# Tuning a minibinder against RuvC

The surface this binder covers runs along a beta strand of the target and spreads onto nearby loops and a helix, mixing hydrophobic side chains with charged ones. The target is RuvC from Desulfarculaceae, an enzyme that cuts four-way DNA junctions, and the binder is an 88-residue miniprotein. Every structure and binding outcome here is computed rather than measured.

Target sequence: MLGLDPGSHHTGYAVVEPGSRPNDFRLLAAGTIHAPAKKPLNTRLLAIFEKLTQIIGRTSPVEMAVEGIFTYKNARTALILGHARGVALLASSLSGLEVFEYTPTSVKKALVGNGRATKEQVRAMTIQILGKPLDLGLDATDALALAITHLNTRKINAMLERCK

Starting binder: SEERLDDIYMLIEVNGRRYSGLLSIVKDENGRVTIKLFAYDEDGNLVRRKVITPEDIGFRYDPEYHGIELLADYADERFLEVYRRLLQ

The predicted pose of the binder on its target:
Amino acid sequence: MLGLDPGSHHTGYAVVEPGSRPNDFRLLAAGTIHAPAKKPLNTRLLAIFEKLTQIIGRTSPVEMAVEGIFTYKNARTALILGHARGVALLASSLSGLEVFEYTPTSVKKALVGNGRATKEQVRAMTIQILGKPLDLGLDATDALALAITHLNTRKINAMLERCK
Amino acid sequence: SEERLDDIYMLIEVNGRRYSGLLSIVKDENGRVTIKLFAYDEDGNLVRRKVITPEDIGFRYDPEYHGIELLADYADERFLEVYRRLLQ
């Protein structure tokens, strides 16, 4: 399960494997893909694509959780994020990943129980759920939060299907 | 004081044992880049550490890339090889 948090200069990623018990998972990989603004756009997009392809090849996820599009006040930032997101969707599609989208509000609700939680509260809960003394970067932590949200959402949806 | 340029996590398996590999790419006040490798066992204990340079794994530093130019693209296998030797 790959969680991905595309950013204007940094893309966070985290790959988790569901554990044998409910709410258990194992972290397989996490980090940040860098796309510095001074490099040409095509070079930045290629770097994102190649790194994602390596991560997918090494960890063999079957699903991707990505942050959904929401309104930005800055059109330039929205366009740059759209390029990075598009490359990530292409890489996932070429590898046969099923893609799921989550809004910031849905992540906050799933991890903290409050859709108005702060980013800092979400990050703190994500680290607590990880349960390891690892100092992950902010982008990787945000990507891990997406992955955990998806795992929890899958479990709830499976329960609802059985109750129909 | 050190500037953290990147943090990479990878799960490492050696001789049937699993380790959490966390590495940090840092830059000191003189602009020198080093790579700090940490390995934790399944109980969360730090069991190994090593400091290497980009040259030790055959890479150049690129400050505009916020790390080692090739590390963002293809370095994971080289880091895994260092970890495997460190943990044997």

Each variant is built on the best design so far and compared with it. All mutations are in the binder.

1. Should we expect D6S to boost binding? Asp6, on the binder's first strand, hydrogen-bonds to the target's His34 and rests against it. Yes, a boost is predicted, and D6S is kept. Ser6 only grazes the target's Thr32 and His34, but binder Asp73 now meets Ile33 and His34. A smaller, uncharged side chain may let the binder's helix settle closer.

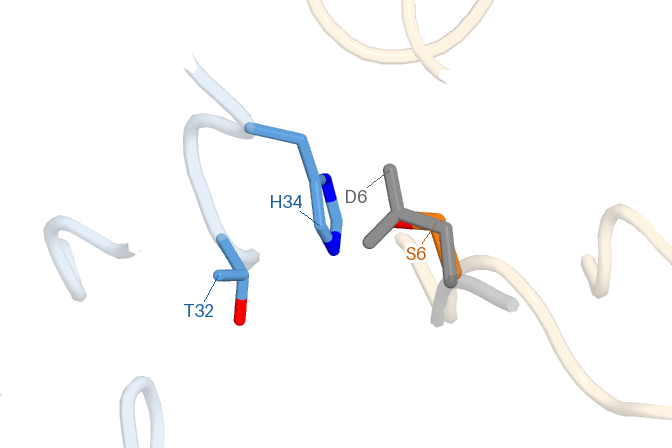
D6S beside target Thr32 and His34, with the old side chain gray, the new one orange and target residues blue. Throughout, dashed lines are the polar contacts of just the one model drawn; the text counts only contacts that most of the models share.

2. Does Y9S enhance binding? Tyr9, on the same strand, lies across target Leu27 through Ala30, Leu134 and Leu136, and hydrogen-bonds to the backbones of Leu27 and Ala30. No, predicted binding falls sharply, and the mutation is dropped. The variant has no reliable docked position, probably because serine is too small to cover this hydrophobic patch.

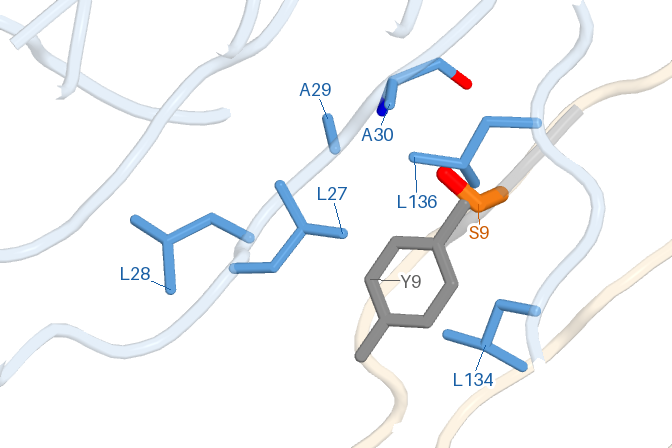
Y9S laid onto the earlier design's pose, with target Leu27 through Ala30, Leu134 and Leu136.

3. Is L22V with E64I worth pursuing? Leu22, on the second strand, leans on target Leu134, while Glu64, in a loop, has no consistent partner on the target. No, the pair is predicted to bind far worse and is set aside. No convincing complex emerges. A shorter reach toward Leu134 could matter, as could a disturbed loop, but the effects cannot be separated.

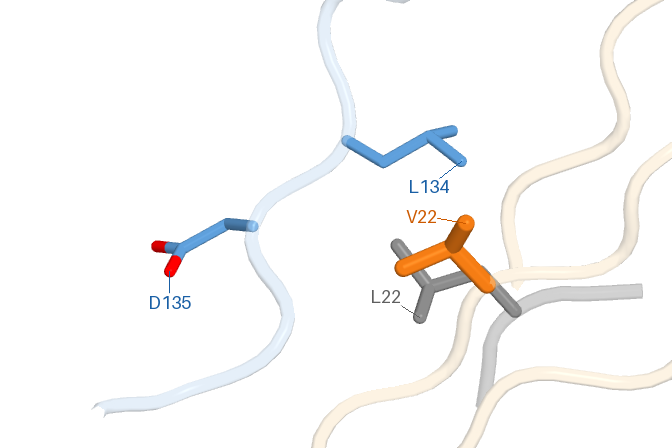
L22V near target Leu134 and Asp135.

4. Does L11V retain, exceed or fall short of the best design so far? Leu11, on the first strand, contacts target Arg26 and Leu28 and pairs its backbone with Leu28. It falls short in predicted binding, so leucine stays. Val11 preserves the Leu28 interactions but loses Arg26, apparently for lack of length. Binder Asp73 also leaves target Ile33 and His34.

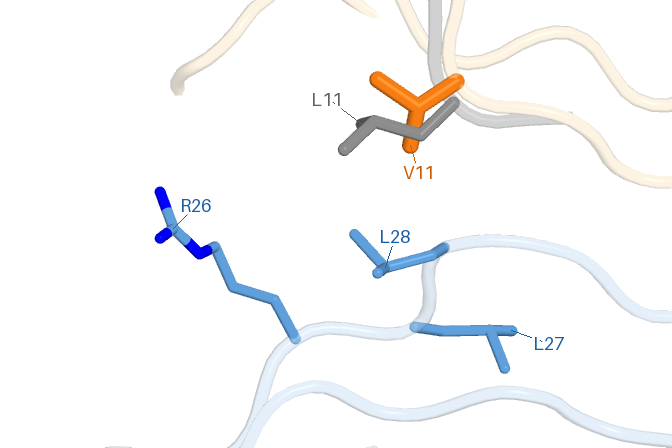
L11V beside target Arg26, Leu27 and Leu28.

5. Is binding up, down or flat after E69N? Glu69, in the binder's helix, sits against target His34. Down, in the prediction, and the mutation is discarded. Asn69 keeps that contact and even adds a hydrogen bond to the His34 backbone, while binder Asp73 loses target Ile33. Removing the negative charge may cost more than the new bond returns.

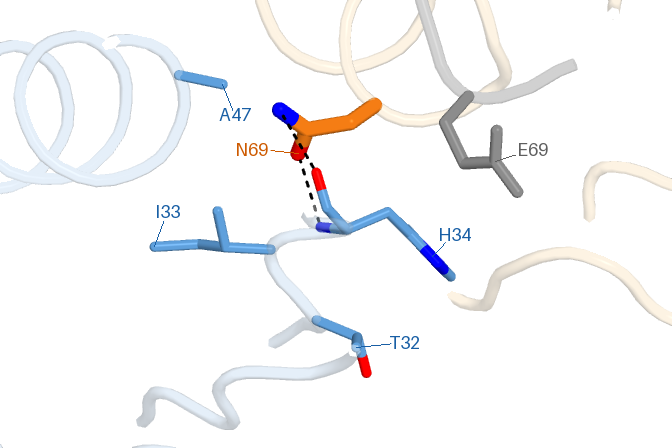
E69N with target Thr32, Ile33, His34 and Ala47.

6. Should we expect S24W with E69D to strengthen binding? Ser24, on the second strand, makes no lasting target contact, and Glu69 still touches target His34. Yes, stronger binding is expected, and both mutations carry forward. Trp24 brushes target Asp135, and Asp69 reaches Pro36. Binder Ser6 and Ala72 now contact His34, and Asp73 hydrogen-bonds to the backbone of target Ala35. The shorter acid may seat the helix better, or the indole may help on the opposite flank; neither is tested alone.

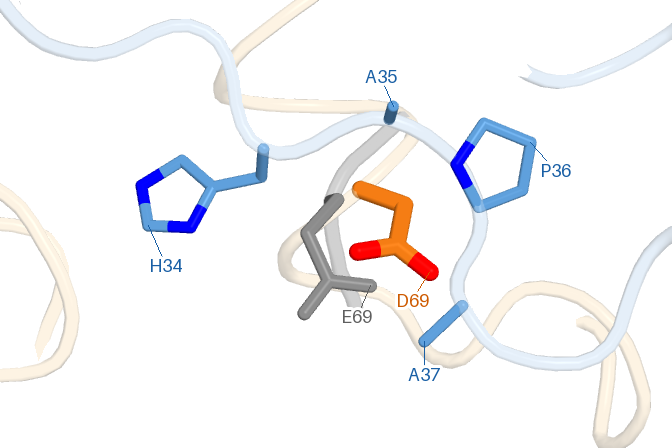
E69D beside target His34, Ala35, Pro36 and Ala37.

7. Does D69W improve binding? Asp69 rests on target Pro36. No, it reduces modelled binding, and aspartate remains. Trp69 spreads over target His34, Pro36, Lys39 and Ala47, yet binder Ala72 leaves His34 and Asp73 loses its hydrogen bonds to the His34 and Ala35 backbones. The bulky ring may displace its neighbours and, like asparagine, it gives up the negative charge.

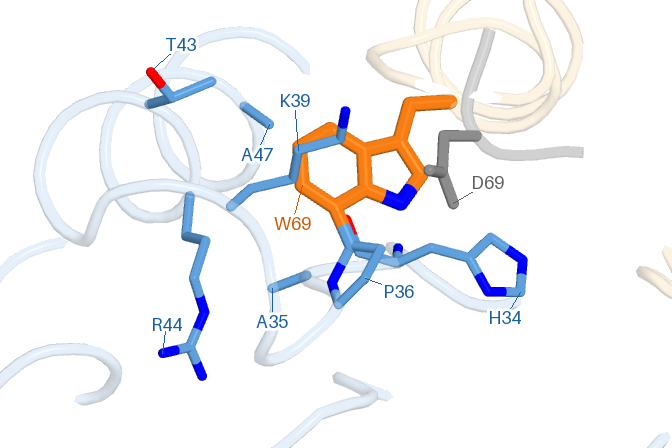
D69W among target His34, Ala35, Pro36, Lys39, Thr43, Arg44 and Ala47.

8. Is L22M with Y74F worth pursuing? Leu22 lightly touches target Leu134, Asp135 and Leu136. Tyr74, in the helix, contacts target Ala47 and Glu50, hydrogen-bonding to the latter. No, predicted binding is much worse, and neither mutation stays. Met22 settles on Leu136, while Phe74 has no stable hold on the target. The missing hydroxyl is a plausible cause, although both poorly performing pairs so far also replace Leu22.

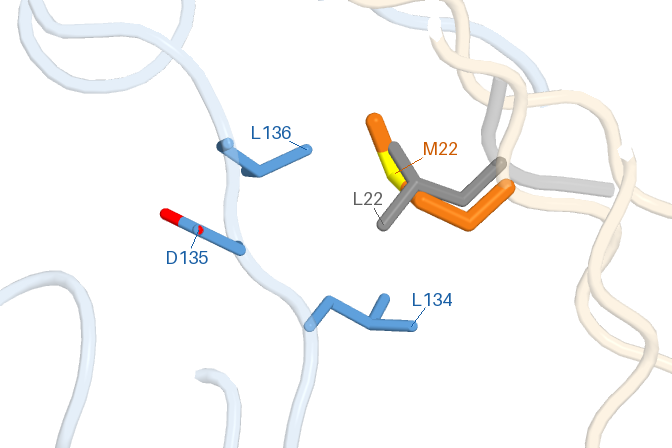
L22M near target Leu134, Asp135 and Leu136.

9. Does Y65F match, beat or trail the best design so far? Tyr65, in a binder loop, lies against target Lys39. It trails in computed binding, so tyrosine is retained. Phe65 makes only glancing contact with Lys39. The hydroxyl may suit this polar spot beside a lysine, though no hydrogen bond to the target accounts for the difference.

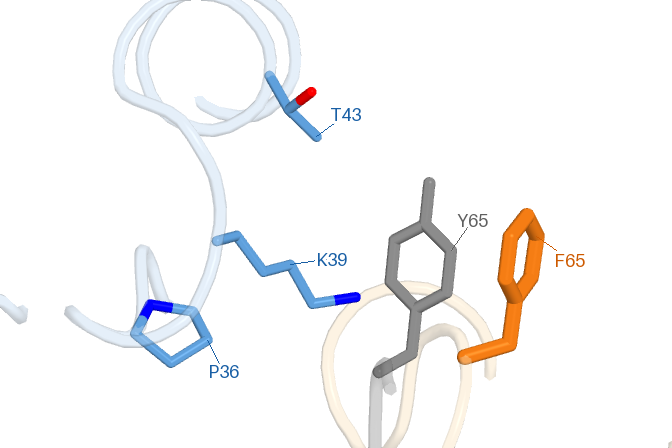
Y65F with target Pro36, Lys39 and Thr43.

10. Up, down or flat: where does G21A leave binding? Gly21, on the second strand, has no regular contact with the target. Flat, as predicted binding is about the same, and glycine stays. Ala21 does not engage the target either, so the added methyl group seems tolerated without contributing anything.

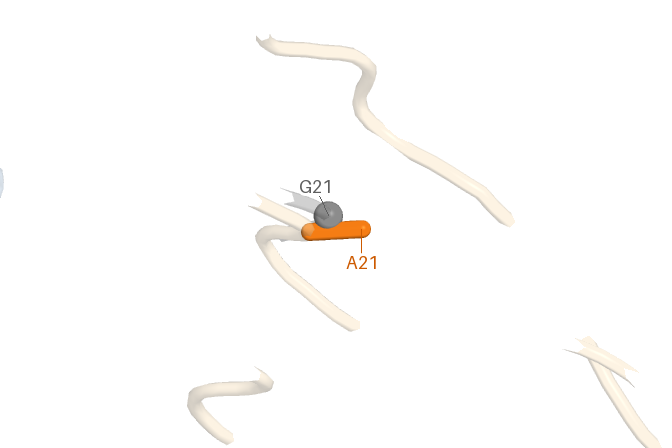
Close-up of G21A, with no target residue near enough to draw.

11. Should we expect a boost from L5K with A72I? Leu5, on the first strand, skims target His34. Ala72, in the helix, contacts His34 and hydrogen-bonds through its backbone to target Lys51. No, expect a decline, and the pair is left behind. Both new residues still touch His34, but the Lys51 bond disappears, as do those from binder Asp73 to the His34 and Ala35 backbones. Isoleucine may crowd the helix, though Lys5 could also be responsible.

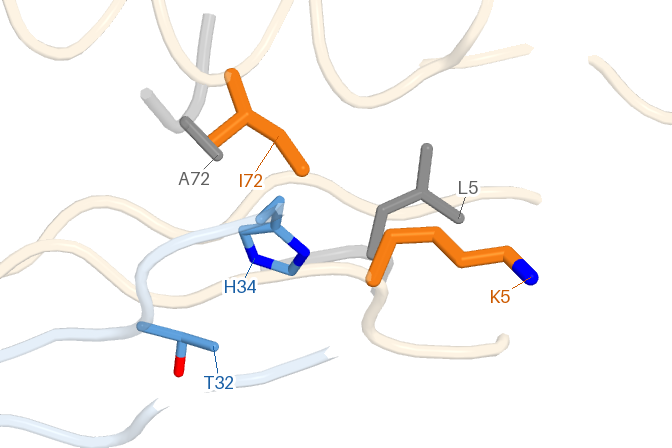
A72I and L5K beside target Thr32 and His34.

12. Does I8M enhance binding? Ile8, on the first strand, has faint contacts with target Tyr13 and Ala30. No, modelled binding weakens, and isoleucine stays. Met8 extends just as faintly to target Gly31 and Lys51, while binder Asp69 loses Pro36 and Ala72 loses His34 and Lys51. Branched isoleucine favors strands and may brace this region better than flexible methionine.

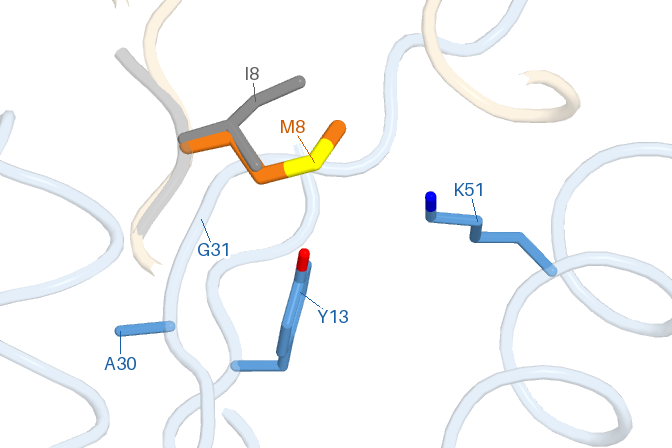
I8M with target Tyr13, Ala30, Gly31 and Lys51.

13. Is L70E worth pursuing? Leu70 sits in the helix with no persistent target contact. Yes, it is predicted to bind better, and it is adopted. Glu70 makes no steady contact either. Binder Arg4 and Trp24 gain hydrogen bonds to the backbone of target Asp135, while Ala72 lets go of His34 and Lys51. The effect is presumably indirect, and the contacts do not fully explain it, since some weaker variants show similar shifts.

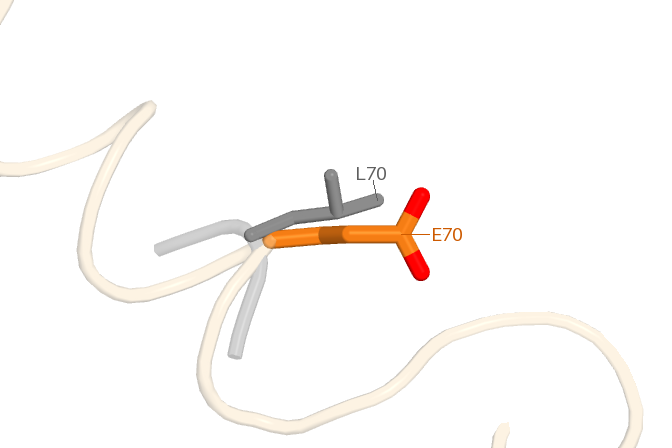
Close-up of L70E, with no target residue near enough to draw.

14. Does S6L retain, exceed or fall short of the best design so far? Ser6 by now hydrogen-bonds to target His34 and nestles against it. It falls far short in predicted binding, and serine is kept. Leu6 cannot make that bond and hardly reaches the histidine. With serine ahead of both aspartate and leucine, the site appears to prefer something small, polar and uncharged.

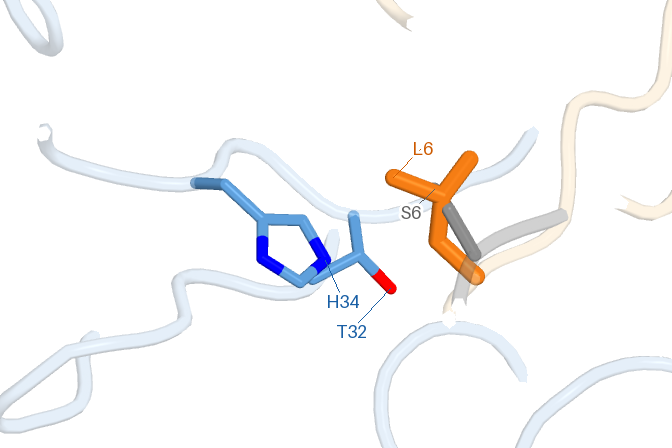
S6L beside target Thr32 and His34.

15. Is binding up, down or flat after Y9W with D69N? Tyr9 still covers the target's leucine-rich patch and bonds to the Leu27 and Ala30 backbones, while Asp69 contacts target His34 and Pro36. Steeply down, by prediction, so both mutations are rejected. The binder finds no dependable placement. Tryptophan may fit the tyrosine site poorly, but asparagine at position 69 has already proved unfavorable relative to glutamate, so the blame may be shared.

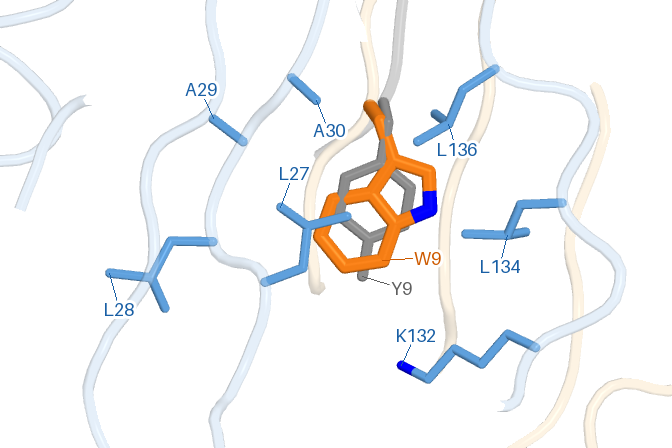
Y9W with target Leu27 through Ala30, Lys132, Leu134 and Leu136.

The best design overall comes from variant 13 and carries D6S, S24W, E69D and L70E. It is predicted to bind far better than the starting binder, with a confidently modelled interface.

Final binder: SEERLSDIYMLIEVNGRRYSGLLWIVKDENGRVTIKLFAYDEDGNLVRRKVITPEDIGFRYDPEYHGIDELADYADERFLEVYRRLLQ

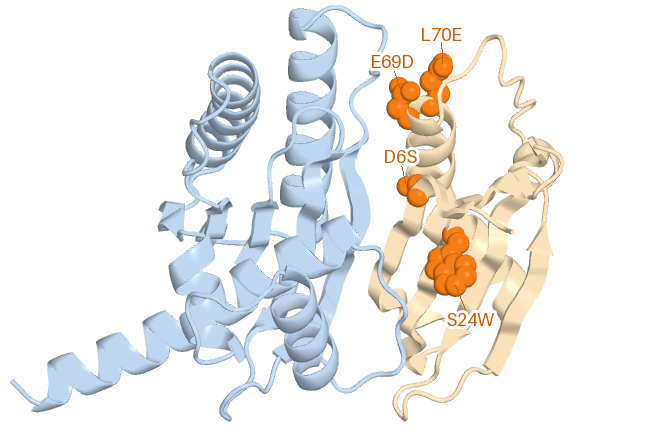
The final complex, with the target pale blue, the binder pale orange and side chains that differ from the start as orange spheres.

So what does this target want? The predictions favor a binder strand paired with the target's backbone at Leu28 and Ala30. Binder Tyr9 anchors it, laying a ring over the hydrophobic patch and hydrogen-bonding to the Leu27 backbone, while Leu11 supplies the length to reach Arg26. Beside target His34 and Pro36, the models favor a small polar residue at binder position 6 and an acid at 69.

On one flank, binder Arg4 and Trp24 hydrogen-bond to the backbone of target Asp135, with Arg4 adding a salt bridge, Leu22 alongside and Tyr40 against target Leu134. On the other, binder Asp73 and Asp76 pair with target Lys51, and Asp76 also with Arg58. Away from direct contact, glutamate is preferred to leucine at binder position 70.

The predictions argue against shrinking binder Tyr9 or Leu11, putting a bulky hydrophobic residue at 6, neutralizing 69, or swapping Ile8 for methionine or Tyr65 for phenylalanine. Leu22, Ala72 and Tyr74 also look safer left alone, though that evidence comes only from paired mutations.